How does a small protein hold on to a surface that is greasy and positively charged at once? The target here is a putative pterin-4-alpha-carbinolamine dehydratase from Bacteria, and the site offers an exposed strand, a cluster of aromatic and aliphatic side chains, and several basic residues close by. A binder must cover the greasy part, answer the charges, and satisfy the strand's backbone. All structures and outcomes below are computed; nobody has measured whether any of these designs binds.

Target sequence: MSNLSDKKCIPCHDKSIRPLSSDKVSELLTEVRGWSIVPGGQKIEKQWIVKDFVTAVKFLNEITDVAEEEGHHPDILIENFNHVKVMFYTHNVGGLTENDFIMAAKVDKLFLWNR

Starting binder sequence: RKRYRVPLGVEVDLYVKDGKAHVEIYEADEDKPAWEYEYDKDNVGQSMLFEDEGNPIEIFINADNTVEITAEDEDGNEVTDTFTLDREDDDDDQ

Here is the predicted structure of the unmutated complex.
Amino acid sequence: MSNLSDKKCIPCHDKSIRPLSSDKVSELLTEVRGWSIVPGGQKIEKQWIVKDFVTAVKFLNEITDVAEEEGHHPDILIENFNHVKVMFYTHNVGGLTENDFIMAAKVDKLFLWNR
Amino acid sequence: RKRYRVPLGVEVDLYVKDGKAHVEIYEADEDKPAWEYEYDKDNVGQSMLFEDEGNPIEIFINADNTVEITAEDEDGNEVTDTFTLDREDDDDDQ
């Protein structure tokens, strides 16, 4: 069993990085609960509902720390004051890589484990 | 309908009423919820993150009318339990 949240992202400019096959994407999605494919097939996303706006911003700041550590950054949206949406994709390949799923797994653990 | 007790005395109450899922979070020994929220149960894939005095609780709603509640136990281990949302609000918790 692979634990994605323990893995390290590879640099996005690494010439060996390639978009994942559809089969591998489907496999990795089973390891990150609540993440789904954005229409167009190029990104994954998840939404959280948190207590209030302050909590949403705090969560966003925690995501920032992981993104800076790994060098792989999300698109983030806070809407309806307490809905946080996070999206990952790999710009250099115009699609999904294992890095996107590594980040998704790390984000899933942030709120529960870094308090 | 059942109140789920997470470690440290927090209770989570889950039920369906008028086609919507209701989530209520009670602090220990309180009769009124500290937090409550309504969801359209057709909005699968939503995680609710609640923190009460540093104790995180995640509630995740699945497409099959099940709800997963994740919290830490006394030893700091993540524990997930699963409940089925009942269709009707006339429960037997009285």
């Amino acid at each position: 069993m692979s634990n994605l949240s323990d893995k390290k992202c590879i640099p996005c400019h690494d010439k060996s990085i390639r978009p994942l096959s559809s089969d591998k994407v489907s496999e990795l999605l089973t390891e990150v609960r609540g993440w789904s494919i954005v229409p167009g097939g190029q990104k994954i996303e998840k939404q959280w509902i948190v207590k209030d706006f302050v909590t949403a911003v705090k969560f966003l700041n925690e995501i920032t720390d992981v993104a800076e550590e790994e060098g792989h950054h999300p698109d983030i949206l806070i809407e309806n004051f307490n809905h946080v949406k996070v999206m990952f994709y790999t710009h250099n390949v115009g699609g999904l890589t294992e890095n996107d799923f590594i980040m998704a797994a790390k984000v899933d653990k942030l709120f529960l484990w870094n308090r | 309908r059942k109140r789920y007790r997470v470690p440290l005395g927090v209770e989570v109450d889950l039920y369906v009423k008028d086609g919507k899922a209701h989530v209520e979070i009670y602090e220990a020994d309180e009769d009124k919820p500290a937090w409550e929220y309504e969801y359209d149960k057709d909005n699968v894939g939503q995680s609710m993150l609640f923190e009460d005095e540093g104790n995180p609780i995640e509630i995740f709603i699945n497409a099959d009318n099940t709800v997963e509640i994740t919290a830490e136990d006394e030893d700091g281990n993540e524990v997930t339990d699963t409940f089925t949302l009942d269709r009707e609000d006339d429960d037997d918790d009285q």

On the target, the strand runs through K46, Q47, W48, I49 and V50 to K51. F59, F111, L112 and W113 supply much of the greasy surface, while R33, K51 and R115 bring positive charge. The binder is a 94-residue minibinder, and its starting model shows no trustworthy placement against the target. Each design below is compared with the parent sequence, meaning the best one so far.

## L49P with E68K

What happens when binder L49, in strand 5, becomes proline, while binder E68, in strand 7, becomes lysine?

Prediction: this design ranks worse, and the parent sequence stays as it was. Neither the old nor the new model places these residues reliably, so contacts cannot explain the result. One plausible inference is that proline, which has no backbone N-H to offer, suits a strand poorly. The charge reversal at 68 came along with it, so the two effects cannot be separated.

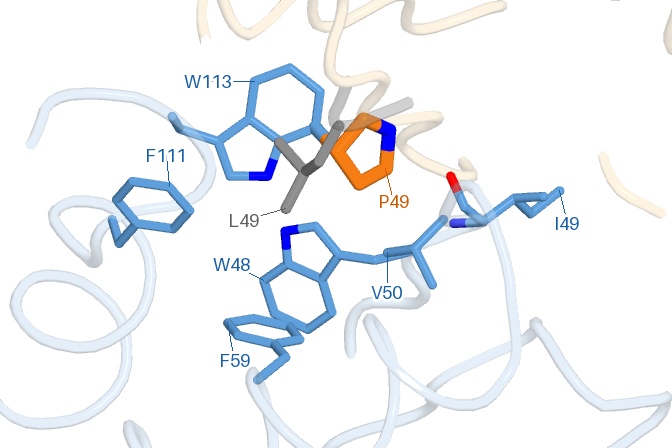
Close-up of L49P, with the old side chain gray, the new one orange, and target residues W48, I49, V50, F59, F111 and W113 blue. Only one of the repeated predictions is pictured each time, with dashes for its possible hydrogen bonds; the text counts only contacts that most of the models share.

## L8H

Does it matter if L8, in a binder loop, changes from a greasy side chain to the more polar histidine?

Prediction: binding is essentially unchanged, so L8 is kept. The models give no reliable contact for either residue. The likely inference is that this position has little to do with the interface.

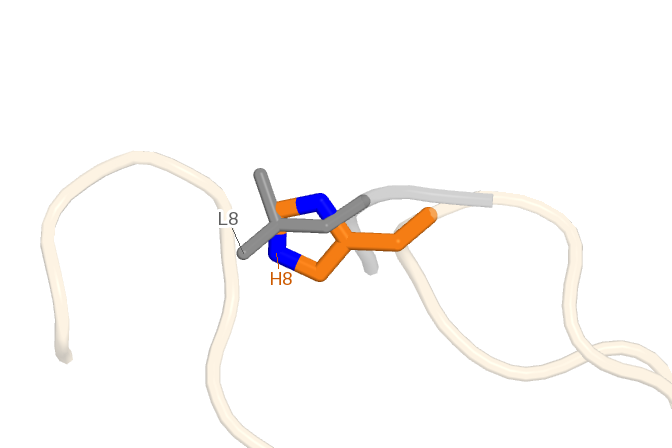
Close-up of L8H, where no target residue is close enough to be drawn.

## F50Y with E68D

Now binder F50, in strand 5, gains a hydroxyl as tyrosine, and E68, in strand 7, shortens to aspartate. Same aromatic ring, same negative charge: is anything left to change?

Prediction: the pair is expected to enhance affinity, and both mutations enter the parent sequence. The new model can be read at these positions. Y50 only grazes target F111, while D68 forms a salt bridge with target R33. An acid facing an arginine is sound chemistry, but the earlier model was too uncertain to show whether E68 did the same, and neither mutation can claim the gain alone.

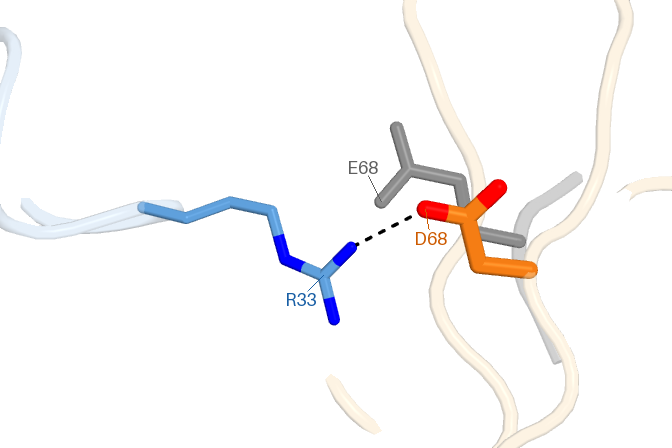
Close-up of E68D, with target residue R33 drawn.

## E58K with E72D

In the parent sequence, binder E58 (strand 6) pairs with target R33 and rests against L112, while binder E72 (strand 7) lies against W113. What if E58 becomes lysine and E72 becomes aspartate?

Prediction: affinity is expected to fall, and both glutamates stay. The new model no longer places either residue with confidence. A lysine at 58 would put positive charge near the positive R33, a likely source of trouble, though the shorter acid at 72 may share the blame.

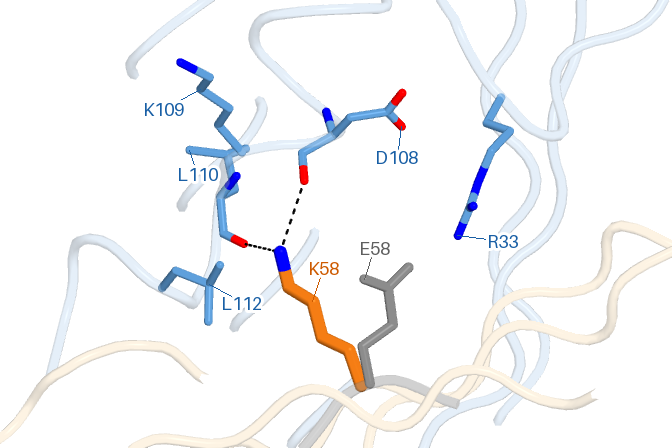
Close-up of E58K, with target residues R33, D108, K109, L110 and L112 drawn.

## Y50H with F60E

Binder F60, in strand 6, becomes glutamate, and Y50 in strand 5 becomes histidine. Could an acid do well beside an arginine here?

Prediction: this design ranks far worse, so F60 and Y50 remain. In the parent, F60 lies against target R33 and G34, and Y50 brushes F111; neither replacement is placed reliably. The inference is that a charged glutamate does not replace the greasy ring of F60, even with R33 nearby. The change at 50 is tangled up in the same result.

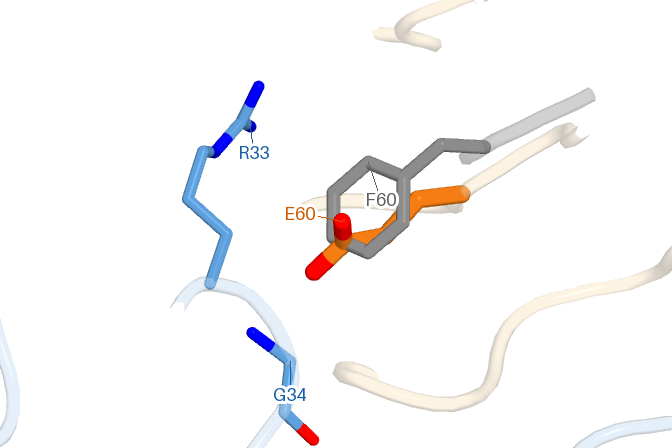
Close-up of F60E, with target residues R33 and G34 drawn.

## Y50L with P56W

Binder P56, in strand 6, becomes tryptophan, while Y50 becomes leucine. Is more greasy surface simply better?

Prediction: binding is greatly reduced, and the parent sequence is unchanged. P56 had been nestled against target F111, L112 and R115, and Y50 had lightly met F111. With both replaced, the model loses confidence at both positions. Tryptophan is much larger than proline and may not fit the same space, but Y50L could also contribute.

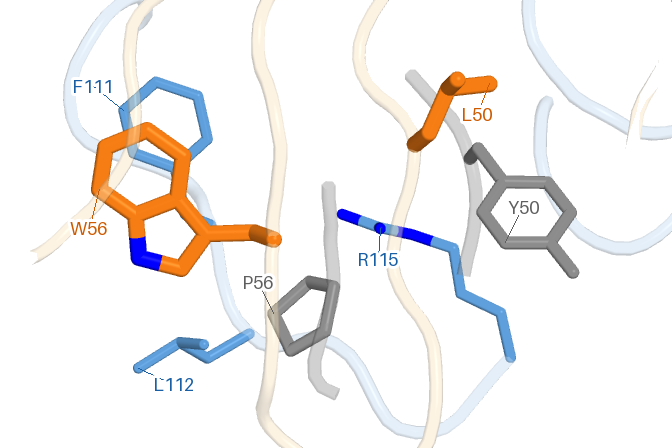
Close-up of P56W and Y50L, with target residues F111, L112 and R115 drawn.

## Y50T with N77F

What if binder Y50 shrinks to threonine, while N77, in strand 8 and without a lasting target contact, becomes phenylalanine?

Prediction: the design ranks worse, and neither mutation is kept. The slight contact between Y50 and target F111 can no longer be read with confidence, and F77 has no dependable placement either. Threonine lacks tyrosine's aromatic ring, which may matter, but the pair does not isolate it.

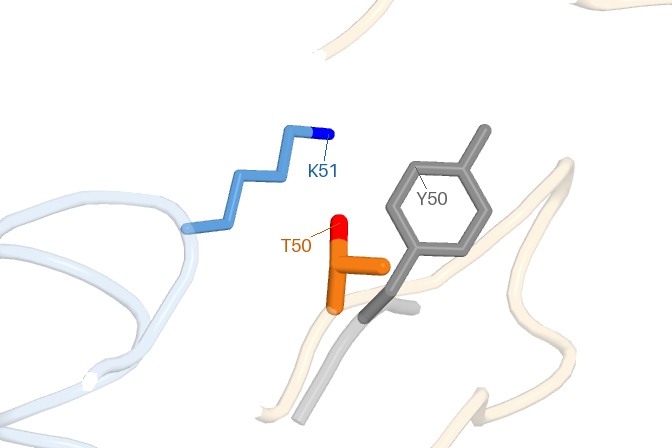
Close-up of Y50T, with target residue K51 drawn.

## Y50F with F60W

Here both residues stay aromatic: binder Y50 loses its hydroxyl, and F60 grows to tryptophan. Is an aromatic ring all that these positions ask for?

Prediction: affinity is expected to drop sharply, so Y50 and F60 are retained. F60's contact with target R33 and G34 gives way to an uncertain model, as does Y50's light touch on F111. Tryptophan's extra bulk may be too much beside R33 and G34, though the loss cannot be assigned to it alone.

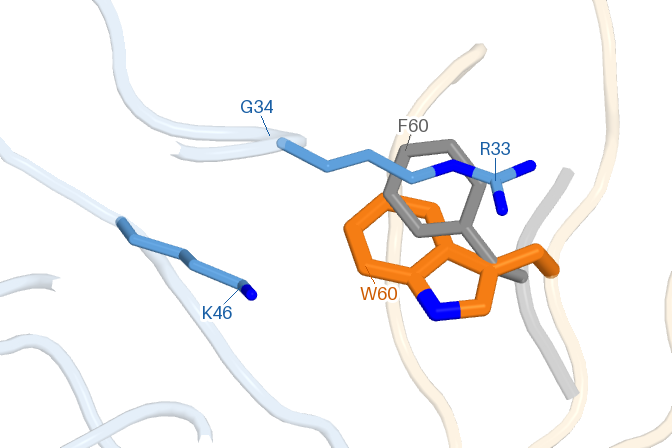
Close-up of F60W, with target residues R33, G34 and K46 drawn.

## E78V

Binder E78, in strand 8, sits against target W113. Does exchanging its charge for a small greasy side chain alter the outcome?

Prediction: binding is about the same, and E78 stays. V78 has no lasting target contact, and two neighboring contacts disappear as well: T70 with L112, and E72 with W113. Losing all three without a clear penalty suggests that they contribute little in this model.

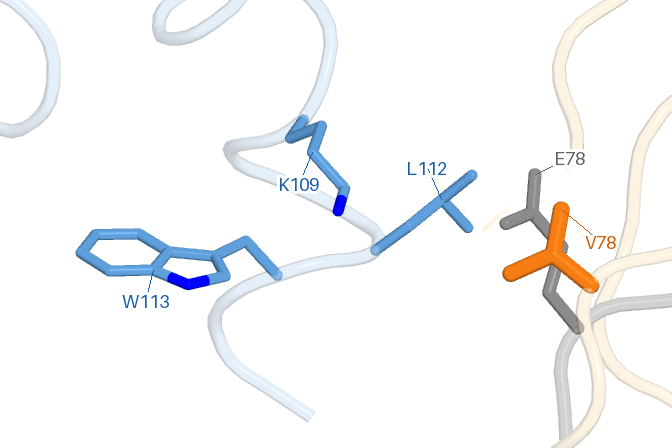
Close-up of E78V, with target residues K109, L112 and W113 drawn.

## E58I with T70M

Binder E58 becomes isoleucine and T70, in strand 7, becomes methionine. Since target L112 touches both positions, would greasier side chains serve better?

Prediction: this design ranks worse, and the parent sequence keeps E58 and T70. E58's salt bridge with target R33 and the two contacts with L112 are no longer seen in a dependable model. A greasy isoleucine is probably a poor neighbor for charged R33, but T70M may also weigh on the result.

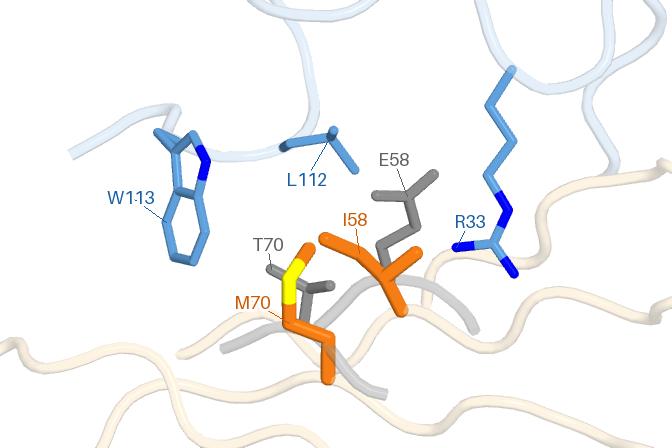
Close-up of E58I and T70M, with target residues R33, L112 and W113 drawn.

## F60K with E78Q

What if binder F60 becomes lysine, and E78 gives up its charge as glutamine?

Prediction: binding is strongly reduced, and both original residues stay. F60's packing against target R33 and G34, and E78's against W113, are replaced by placements too uncertain to read. Lysine would bring a second positive charge close to R33, a reasonable suspect, although E78Q is not tested separately.

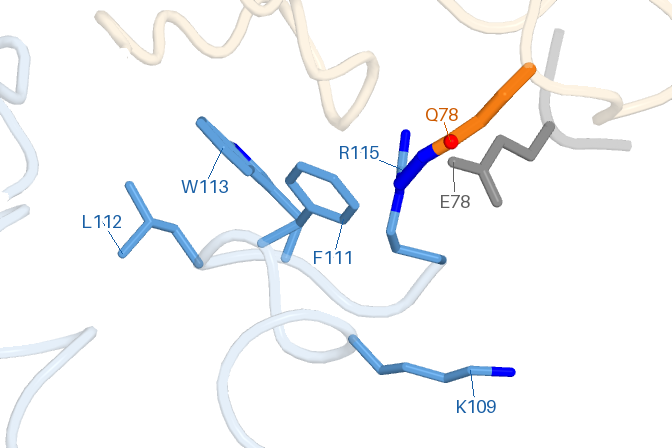
Close-up of E78Q, with target residues K109, F111, L112, W113 and R115 drawn.

## G45Q

Binder G45 lies in the loop before strand 5 and just reaches target G34. What does a longer, polar side chain do there?

Prediction: the mutation is expected to enhance affinity, and Q45 joins the parent sequence. Q45 itself still makes only a slight contact with G34. The differences lie nearby: the side chain of binder Q46 now hydrogen-bonds to the backbone of target Q47, and L49 gains a backbone-to-backbone hydrogen bond with K51. Contacts from E72 and E78 to W113 vanish. The better ranking may reflect the added hydrogen bonds along the strand.

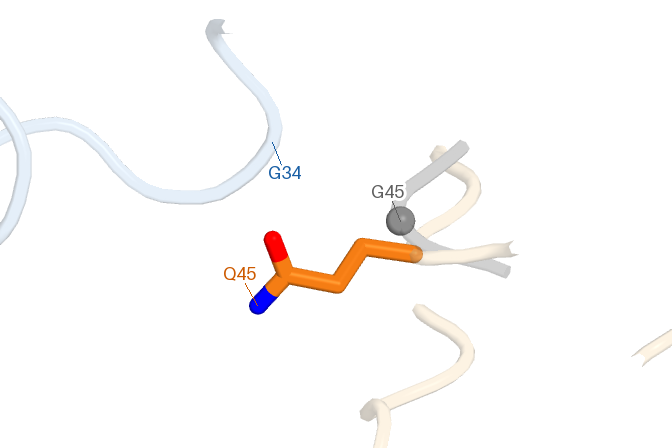
Close-up of G45Q, with target residue G34 drawn.

## F60Y

Can binder F60 accept one added hydroxyl, with no other change?

Prediction: this design ranks worse, and F60 is kept. Y60 still lies against target R33 and G34, so that packing does not account for the loss. What disappears is a hydrogen bond from the backbone of binder E51 to target K51. The polar hydroxyl may be unwelcome here, but the contacts do not settle why.

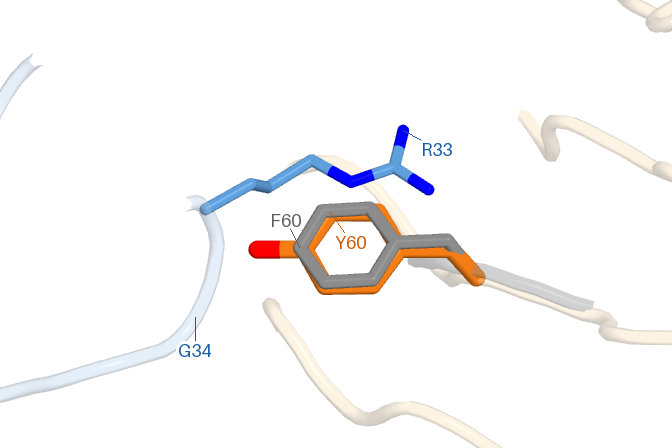
Close-up of F60Y, with target residues R33 and G34 drawn.

## Q46L with L49M

In strand 5, binder Q46 becomes leucine and L49 becomes methionine. If both still cover the target's greasy surface, is anything lost?

Prediction: affinity is expected to decrease, and the parent sequence stands. L46 still rests on target I49, but it has no polar group with which to keep Q46's hydrogen bond to the backbone of Q47. M49 still covers W48, V50, F59 and F111, yet its backbone hydrogen bond with K51 is gone. Fewer hydrogen bonds offer a plausible reason, without dividing the blame.

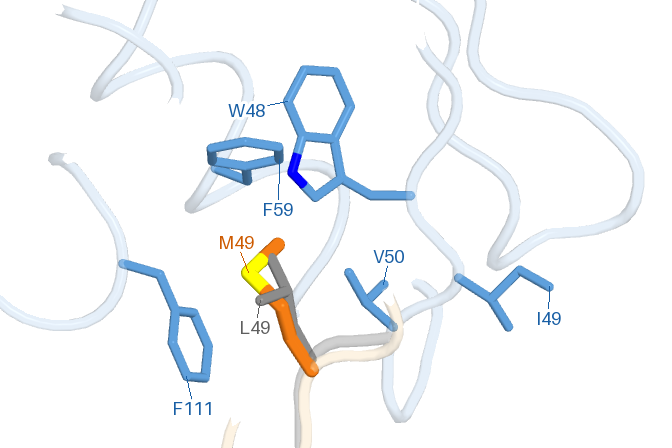
Close-up of L49M, with target residues W48, I49, V50, F59 and F111 drawn.

## Q46M with N55A

Binder Q46 now becomes methionine, while N55, in strand 6 and without a lasting target contact, becomes alanine. Will a flexible greasy side chain do at 46?

Prediction: the design ranks worse, so Q46 and N55 remain. M46 keeps the packing against target I49 but loses the hydrogen bond to the backbone of Q47. That loss is the likelier cause, since position 55 shows no lasting contact before or after, but N55A cannot be ruled out.

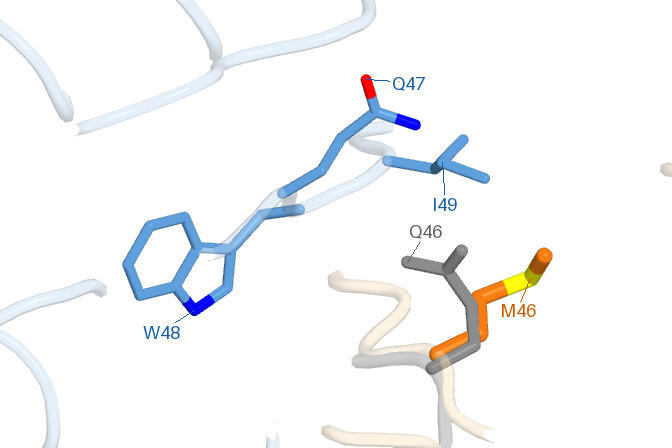
Close-up of Q46M, with target residues Q47, W48 and I49 drawn.

## D52Y

Binder D52 lies in strand 5 but has no lasting contact with the target. Can replacing its charge with a tyrosine matter?

Prediction: binding is improved, and Y52 enters the parent sequence. Y52 makes no lasting target contact either, so the interface does not explain the gain.

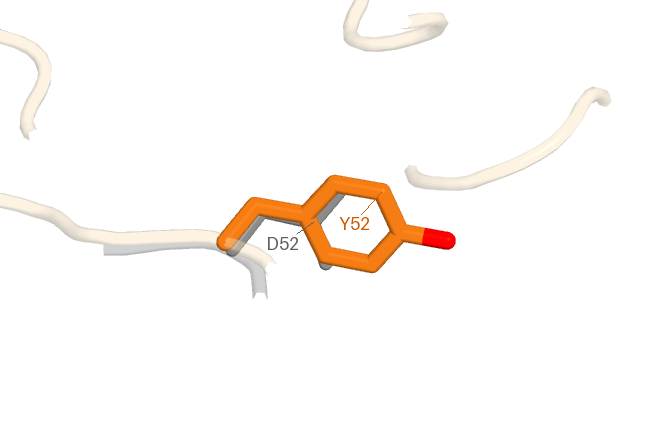
Close-up of D52Y, where no target residue is close enough to be drawn.

## S47Y with I57W

Two larger aromatics arrive together: binder S47 (strand 5) becomes tyrosine, and I57 (strand 6) becomes tryptophan. Do more contacts mean tighter binding?

Prediction: this design ranks far worse, and S47 and I57 stay. Y47 does add contacts with target R33 and K46 while keeping W48, and W57 trades a slight touch on F111 for one on L112. But hydrogen bonds disappear from W35 and L49 to K51, and from Q46 to Q47. The added bulk may disturb the strand pairing, though either mutation could be responsible.

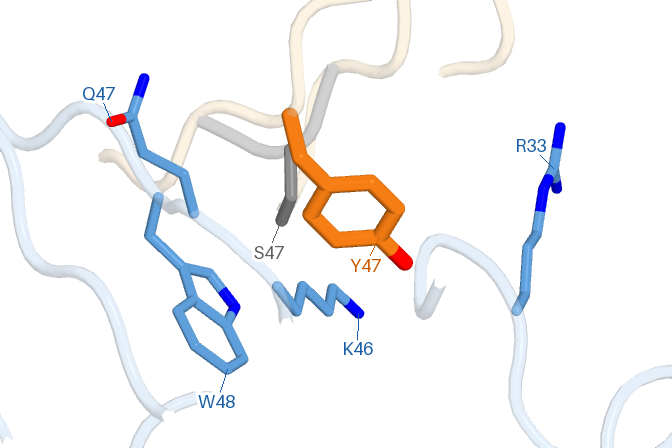
Close-up of S47Y, with target residues R33, K46, Q47 and W48 drawn.

## Q45S with E58N

Binder Q45 shortens to serine, and E58 becomes the uncharged but polar asparagine. Can the design give up E58's salt bridge with target R33?

Prediction: this pair is expected to enhance affinity, and both mutations are carried forward. S45 keeps the slight contact with target G34. N58 no longer pairs with R33, lightly meeting D108 and L110 instead, while binder S47 gains a hydrogen bond to K46. That new bond may help, but the gain belongs to the pair.

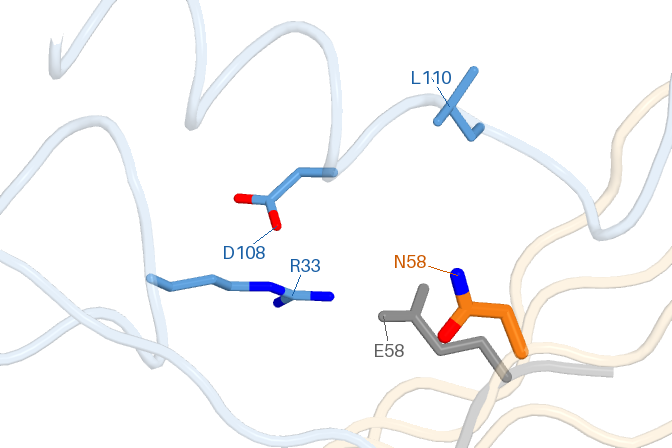
Close-up of E58N, with target residues R33, D108 and L110 drawn.

## What this target wants

The overall best design carries G45S, F50Y, D52Y, E58N and E68D. It ranks far better than the start, and its modelled interface is now confident.

Final binder sequence: RKRYRVPLGVEVDLYVKDGKAHVEIYEADEDKPAWEYEYDKDNVSQSMLYEYEGNPINIFINADNTVDITAEDEDGNEVTDTFTLDREDDDDDQ

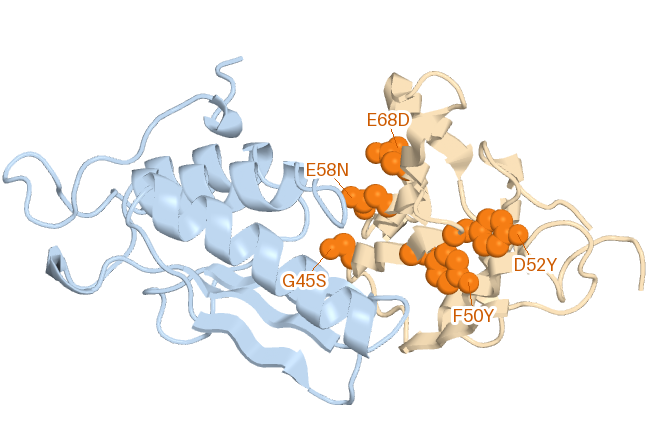
The whole final complex, with the target pale blue, the binder pale orange, and side chains that differ from the start shown as orange spheres.

The predictions favor a binder that pairs with the target strand and covers its greasy side chains without crowding them. Binder strand 5 carries much of this work. L49 covers target W48, V50, F59 and L112 while its backbone bonds to I49 and K51; leucine is the safest choice there, though both alternatives were tested in pairs. At 46, a side chain that can hydrogen-bond as well as pack looks best, since two greasy replacements ranked worse in company. At 47, small and polar serine is favored over tyrosine, again with a partner's influence unresolved.

In strand 6, F60 is the clearest case. Tyrosine alone ranks worse, and glutamate, lysine and tryptophan all appear in designs that rank far worse, so phenylalanine should stay beside R33 and G34. P56 fits against F111 and L112, and tryptophan there is a risk. Position 58 seems to prefer a polar side chain without positive charge: asparagine is in the best design, while lysine and isoleucine sit in losing ones.

For the basic residues, acids are a sensible answer: in the final model D68 pairs with R33, E51 with K51, and E72 with R115. Yet charge alone is not enough, as F60E warns. Tyrosine at 50 belongs to the best design, but every test there was paired, so its own value remains open. In strand 4, W35 and Y37 pack on I49 and hydrogen-bond to K51 and H83; they were never varied, so keeping them is prudent rather than proven. The predictions favor polar residues at 45, and the gain from Y52 is a reminder that a useful mutation need not touch the target.